The target is translation elongation factor EFTu-like domain-containing protein, possibly just one domain of it.

Target sequence: MEEGKLIGKVTHYFGKIGVAVIQLEDTLKVGDTIRIVGGQTDFTQTIESMEIEHKKVQEAKAGESVGVKVIQKVREGYKVYKL

Starting nanobody, numbered sequentially along the chain: QVQLVESGGGLVQAGGSLRLSCAASGSISSFDSMGWYRQAPGKQREVVATSRIGRSPNYADSVKGRFTISRDNDKNTVDLQMNNLKPEDTADYYCRAYRTPSEKWVKLYWGQGTQVTVSS

In silico complex, binder last:
């Protein structure tokens, strides 16, 4: 049994490139595994890269918005947990 | 503690069918979400199908129309009917479940996996 913590929510999705914008309420790092859940959507993925303002970063903190390529379509308001 | 136990894996020829089953042990009223993930050799574990309480099932694009997830909330079981299997469906298949005891925290459970091999 493992535990996950709510770390943010999806605020935008760029469908052409498959990138979700996540407003963070806690720290996210490259290598973390996240769960995105909302509506009928519920999946996990490992963060391989993320960007703030078109620059790659290894870590993003509470209060920042980060772009993450996601394996499924997401919508504004979906919750993001770090596992 | 809660344990998830998968069954139903095996060797099948392309075009064939298998039904995977996952049962939760322990005294738990329900999970918020149950689903199936898979991991092929050399690849990351990926979602196949999920079933959230009160929502329609969700499927990976690669399995839509071929796989059907079904859930029995009274028994805390989730099944995956896999039809028209292809060699690329070869993987270890894992059951996953979530409980959400609070808004800020989620508890998650994995099974140990069941192997599916699809021969051409």
């Amino acid at each position: 049994m493992e535990e996950g913590k709510l770390i943010g929510k999806v605020t935008h999705y760029f469908g052409k490139i498959g990138v979700a914008v996540i407003q963070l309420e806690d720290t996210l790092k490259v290598g973390d595994t996240i769960r995105i859940v909302g509506g009928q959507t519920d999946f996990t993925q490992t963060i391989e890269s993320m960007e703030i303002e078109h620059k790659k970063v290894q870590e993003a903190k509470a209060g920042e918005s980060v772009g993450v390529k996601v394996i499924q379509k997401v919508r504004e308001g979906y919750k993001v947990y770090k596992l | 503690q809660v344990q998830l136990v998968e069954s139903g894996g095996g060797l099948v020829q392309a075009g064939g069918s298998l039904r995977l089953s996952c049962a939760a042990s322990g005294s738990i009223s329900s999970f918020d979400s149950m689903g199936w993930y898979r991991q092929a050799p050399g690849k990351q574990r990926e979602v196949v199908a999920t079933s959230r309480i009160g929502r329609s099932p969700n499927y990976a694009d690669s399995v839509k129309g071929r796989f059907t997830i079904s859930r029995d909330n009274d028994k805390n079981t989730v099944d995956l009917q896999m039809n028209n299997l292809k060699p690329e469906d070869t993987a270890d298949y894992y059951c996953r479940a979530y409980r959400t005891p609070s808004e800020k925290w989620v508890k998650l459970y994995w099974g140990q996996g069941t192997q599916v091999t699809v021969s051409s």

All structures and binding effects here are computed, not measured, and would need confirming by experiment.

## Arg52Tyr, Trp105Asp and Leu108Arg

Set against the starting design, our first template, this variant was predicted to bind far worse. In the template, CDR2's Arg52 lay against target Val37, Gln40 and Asp42 and hydrogen-bonded to the Gly39 backbone. In CDR3, Trp105 covered target Gly4 and Lys5, while Leu108 met target Glu2, Glu3 and Leu83. The variant had no reliable pose, leaving the blame unassigned.

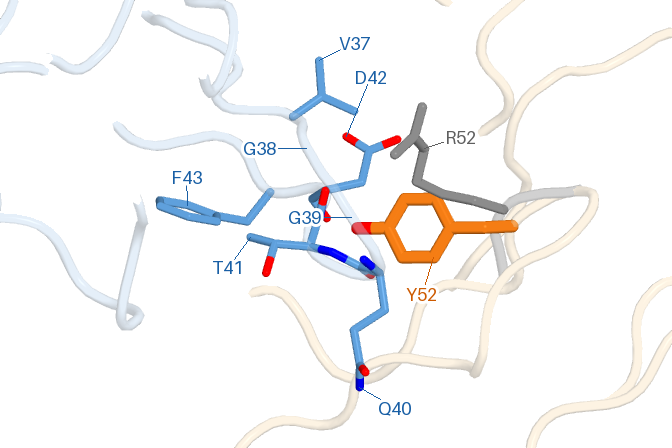
Arg52Tyr laid onto the template's pose near target Val37 to Phe43, with the old side chain gray, the new one orange and the target blue. Dashes in these pictures mark polar contacts in a single prediction; the text goes by what most predictions agree on, which may be fewer bonds.

## Arg52Lys, Val106Thr and Leu108Arg

For predicted binding, this combination was very harmful. CDR3's Val106 had rested on target Gly4 and Tyr81, and threonine put a polar group into that spot. With no trustworthy pose, though, its effect could not be separated from the others.

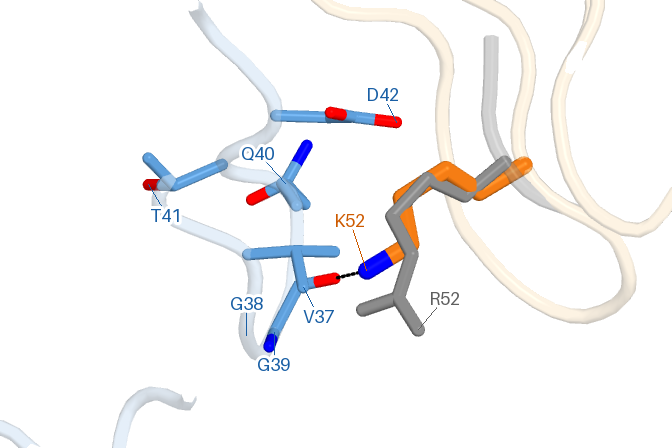
Arg52Lys beside target Val37 to Asp42.

## Arg52Lys

With only Arg52Lys, binding was likely to be much poorer, and no convincing pose emerged. Lysine kept the positive charge near target Asp42, so charge alone seemed insufficient. Arginine's flat guanidinium group may be better suited to lying on this surface while reaching the target's Gly39 backbone.

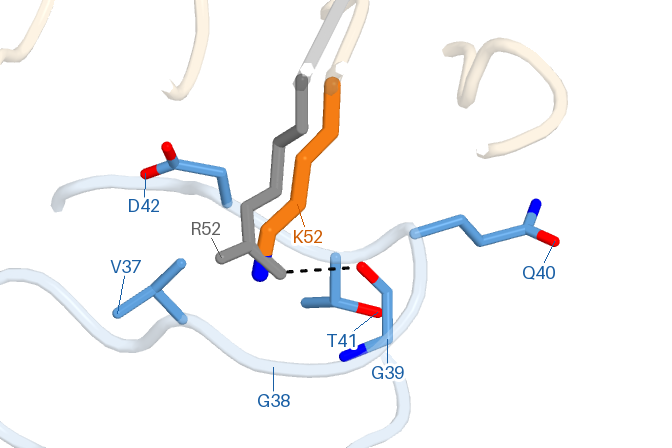
Arg52Lys, with target Val37, Gly39, Gln40 and Asp42 nearby.

## Ser56Gly

Against the target, Ser56Gly was predicted to perform on par with the template. This CDR2 position only grazed target Gln40 before and after, suggesting the serine contributed little. Binder Thr50 gained a hydrogen bond to the target's Asp42 backbone, and binder Asn58 stopped leaning on Gln40. The template stayed unchanged.

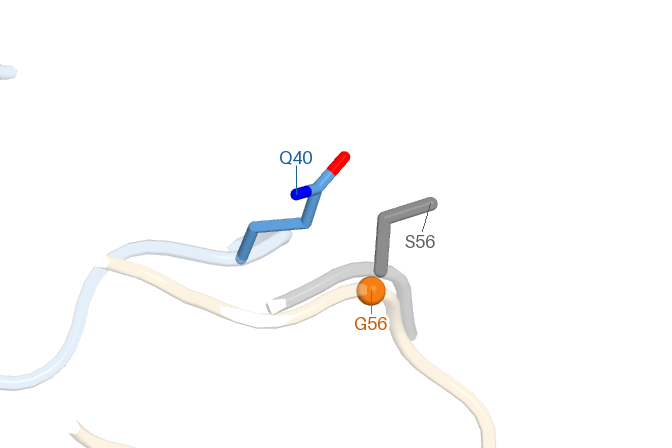
Ser56Gly next to target Gln40.

## Arg55His and Val106Tyr

Between this variant and the template, the predicted advantage went to the template. CDR2's Arg55 had lain over target Gly39 and Gln40, and Val106 over target Gly4 and Tyr81. Both became rings with polar groups, but without a dependable pose, neither could be singled out.

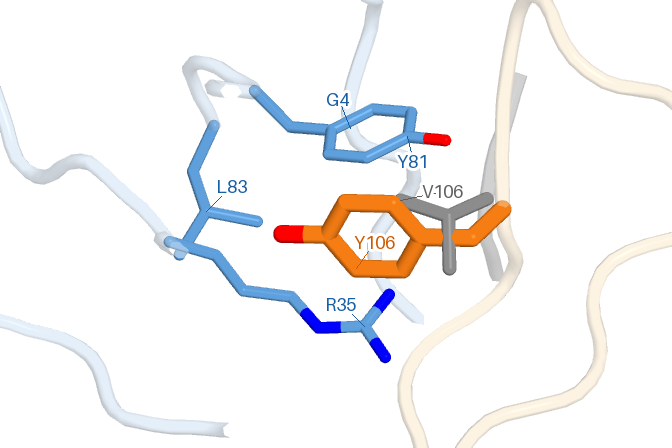
Val106Tyr among target Gly4, Arg35, Tyr81 and Leu83.

## Arg55Ser and Lys104Tyr

This pair was predicted to do great harm to binding. Serine was probably too short to cover target Gly39 and Gln40 as Arg55 had. CDR3's Lys104 had bonded to target Leu6 backbone to backbone, which tyrosine could do in principle. The pose was too uncertain to test either idea.

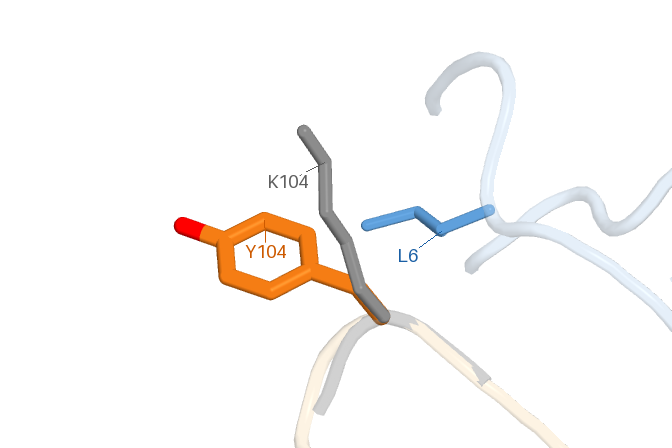
Lys104Tyr beside target Leu6.

## Arg52Ser

With Arg52Ser, binding was expected to be much poorer. No reliable pose was found, but serine presumably could not span the target's Val37, Gly39 and Asp42.

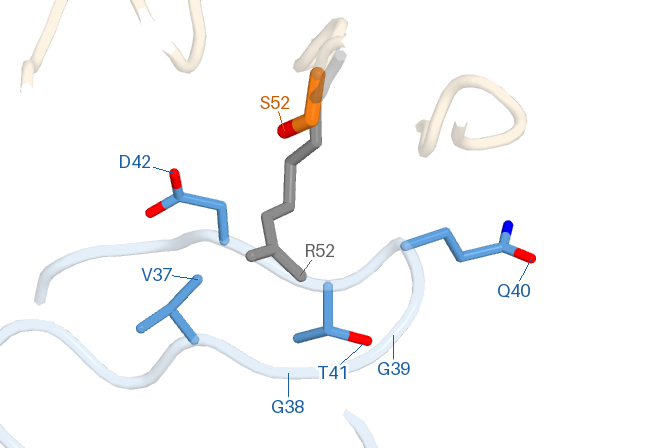
Arg52Ser laid onto the template's pose, facing target Val37 to Phe43.

## Arg52Gln

The Arg52Gln variant was predicted to perform far worse than the template, again without a settled pose. Glutamine can donate hydrogen bonds, but it is shorter than arginine and neutral. A polar side chain alone was apparently not enough.

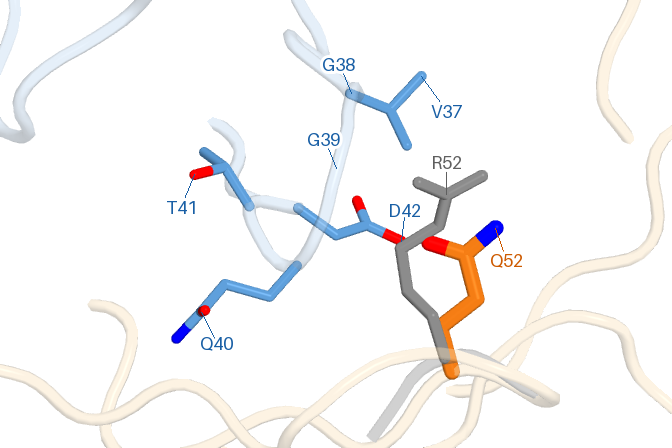
Arg52Gln superimposed on the template's pose near target Val37 to Phe43.

## Tyr98Thr

Tyr98Thr held a large predicted advantage over the template. CDR3's Tyr98 had pressed on target Arg35 and Asp42, whereas threonine hardly reached either. However, binder Arg96 now formed a salt bridge with Asp42, despite coming close to the like-charged Arg35. Binder Val106 also settled against Arg35, while Leu108 lost its packing on target Glu2.

Removing the bulky ring probably let its neighbors make better contacts. This variant became the template.

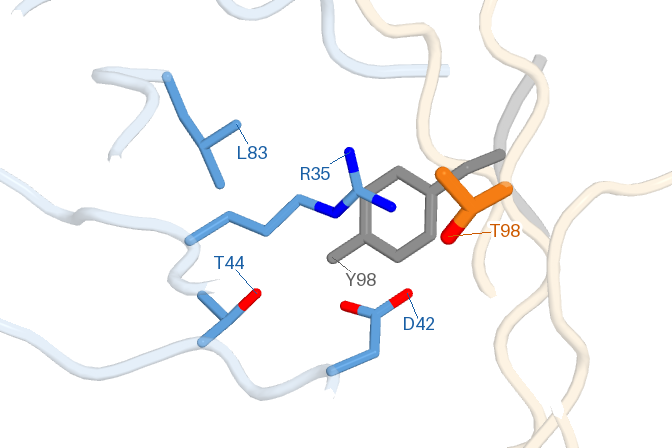
Tyr98Thr with target Arg35, Asp42, Thr44 and Leu83.

## Asn58Val, Thr100Trp and Val106Ala

For modelled binding, these mutations were very damaging. In CDR2, Val58 still touched target Gln40 but could not make asparagine's hydrogen bond to target Gln72. In CDR3, Trp100 found no lasting contact where threonine had brushed target Arg35. Ala106 kept its backbone bond but no longer packed against target Gly4 or Arg35. The losses at 58 and 106 were both plausible causes.

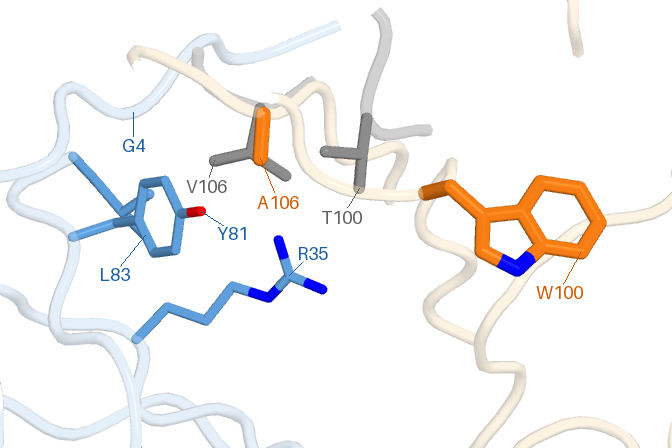
Val106Ala and Thr100Trp near target Gly4, Arg35, Tyr81 and Leu83.

## Ile53Ser, Thr98Leu and Thr100Ser

With these mutations, binding was likely to be far poorer. CDR2 position 53 stayed clear of the target, and position 100 still only skimmed target Arg35. Leu98 packed on Arg35 while binder Val106 lost that contact, and binder Trp110 lost a hydrogen bond to target Glu2. This echoed the crowding suspected with Tyr98, although leucine was not tested alone.

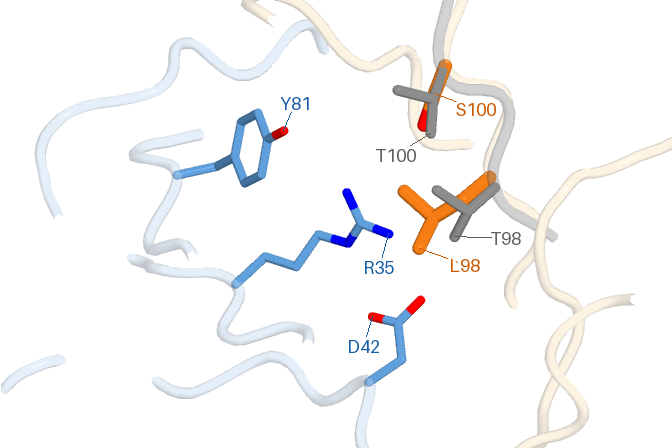
Thr98Leu and Thr100Ser near target Arg35, Asp42 and Tyr81.

## Arg52Asn and Ser56Trp

This variant was predicted to perform much worse than the template and had no credible pose. Asparagine lacked arginine's reach toward target Val37 and Gly39, which fitted the earlier results at 52. Any cost of a large tryptophan beside target Gln40 remained unknown.

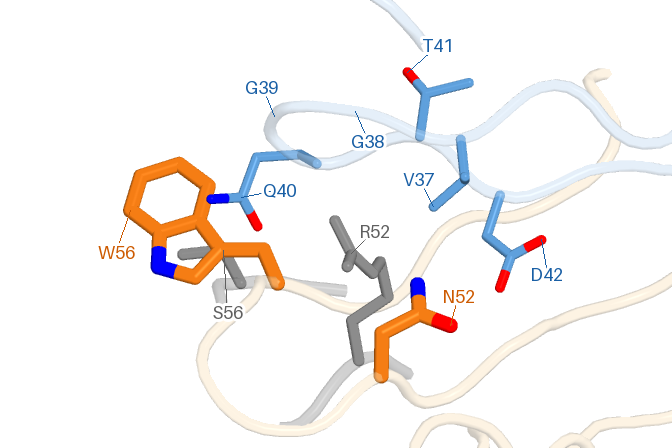
Arg52Asn and Ser56Trp alongside target Val37 to Asp42.

## Arg55Tyr and Leu108Gln

Compared with the template, this variant had the predicted advantage. Tyr55 covered target Gly39 and Gln40 as arginine had, so a positive charge appeared unnecessary there. Gln108 kept leucine's backbone bond to target Glu2 and its packing on target Leu83. It added another hydrogen bond to Glu2 and contact with target Thr44, suggesting that an amide suited this partly polar site.

Binder Ser33 and Arg96 also gained packing on target Asp42, while Arg52 lost its packing on Gln40 and Asp42. Neither mutation was tried alone, and both entered the template.

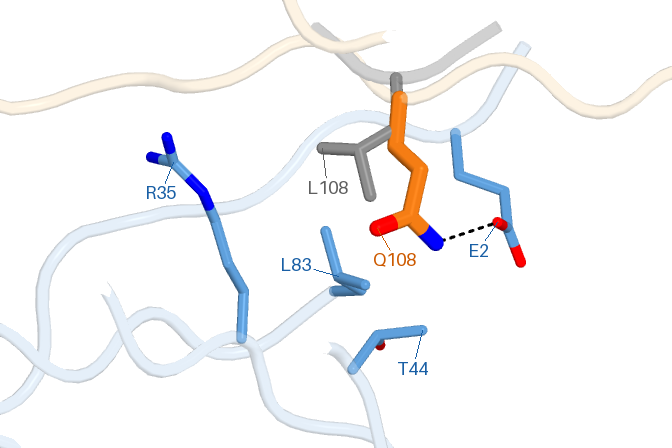
Leu108Gln among target Glu2, Arg35, Thr44 and Leu83.

## Ile53Ser, Pro101Ile and Val106Phe

For predicted binding, this trio was beneficial. Positions 53 and 101 made no steady target contact before or after. Phe106 retained valine's contacts with target Gly4, Arg35 and Tyr81 and extended to Leu83, although binder Glu103 lost a salt bridge to target Lys79.

Fuller coverage by the nonpolar ring was the most visible explanation, but losing Pro101 could also have altered the CDR3 loop. All three mutations were carried forward.

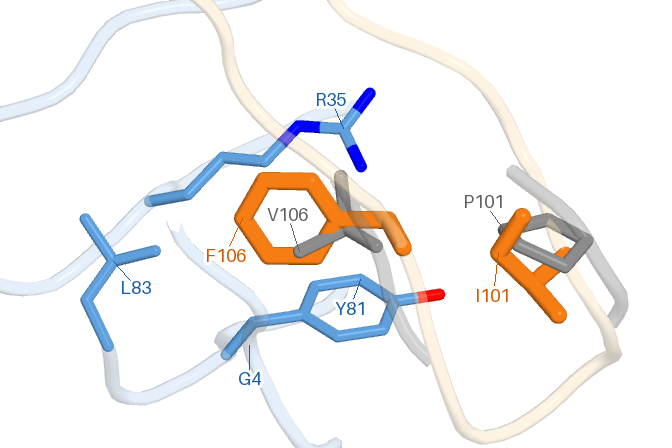
Val106Phe and Pro101Ile near target Gly4, Arg35, Tyr81 and Leu83.

## Ser56Asp, Arg96Lys and Gln108Lys

With this set, binding was expected to be much poorer. Asp56, like serine, scarcely met target Gln40. Lys108 gained a salt bridge with target Glu2 but left target Thr44. Lys96 made only a hydrogen bond to Thr44, giving up arginine's salt bridge and backbone hydrogen bond with target Asp42 and its packing on Phe43 and Thr44. That loss seemed the likeliest cause, though it was not isolated.

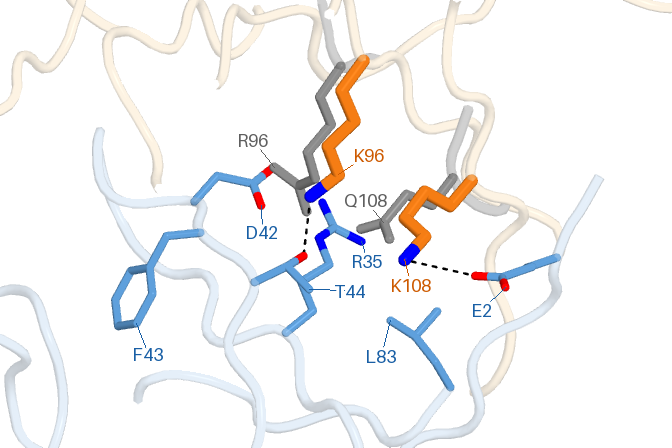
Gln108Lys and Arg96Lys with target Glu2, Arg35, Asp42, Phe43, Thr44 and Leu83.

## Arg52Tyr

On its own, Arg52Tyr was predicted to perform worse than the template. The ring packed on target Val37, Gln40 and Asp42, where arginine by now packed only on Val37, but the hydrogen bond to the Gly39 backbone was gone. Broader contact apparently did not make up for losing that bond or the charge.

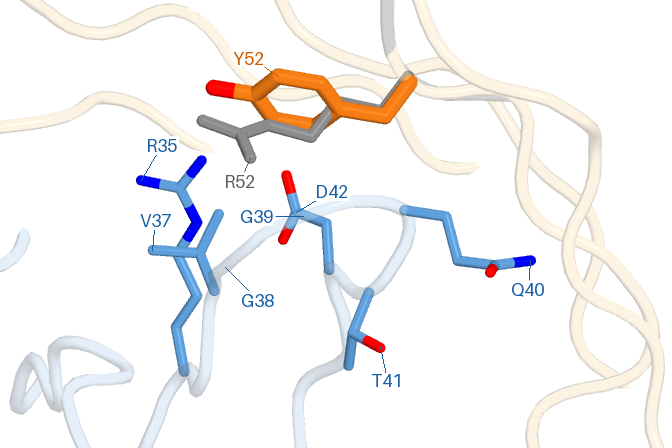
Arg52Tyr beside target Arg35 and Val37 to Asp42.

## What this target wants

The best design carried Ile53Ser, Arg55Tyr, Tyr98Thr, Pro101Ile, Val106Phe and Leu108Gln. It had a confidently modelled interface and was predicted to bind far better than the start.

Final sequence: QVQLVESGGGLVQAGGSLRLSCAASGSISSFDSMGWYRQAPGKQREVVATSRSGYSPNYADSVKGRFTISRDNDKNTVDLQMNNLKPEDTADYYCRATRTISEKWFKQYWGQGTQVTVSS

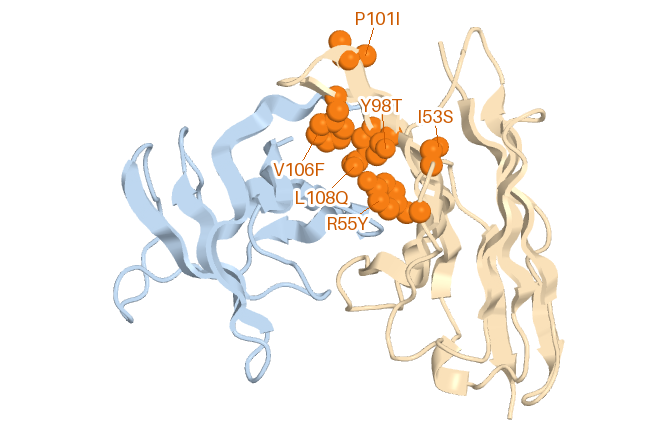
The final complex, target pale blue and binder pale orange, with side chains changed from the start as orange spheres.

Along the target's first strand, the predictions favor backbone pairing of binder residues 104, 106 and 108 with target Leu6, Gly4 and Glu2. They favor nonpolar bulk at 106 and a neutral amide at 108, though Phe106 and Gln108 each arrived with other mutations.

Around target Asp42, they favor Arg96 for its salt bridge, with a small residue such as Thr98 leaving it room. In CDR2, they favor Arg52 reaching the target's Gly39 backbone, a side chain such as Tyr55 covering Gly39 and Gln40, and probably Asn58 bonding to target Gln72.

The predictions argue most clearly against replacing Arg52, even with lysine, and against bulk at 98. More tentatively, they discourage lysine at 96 and alanine at 106.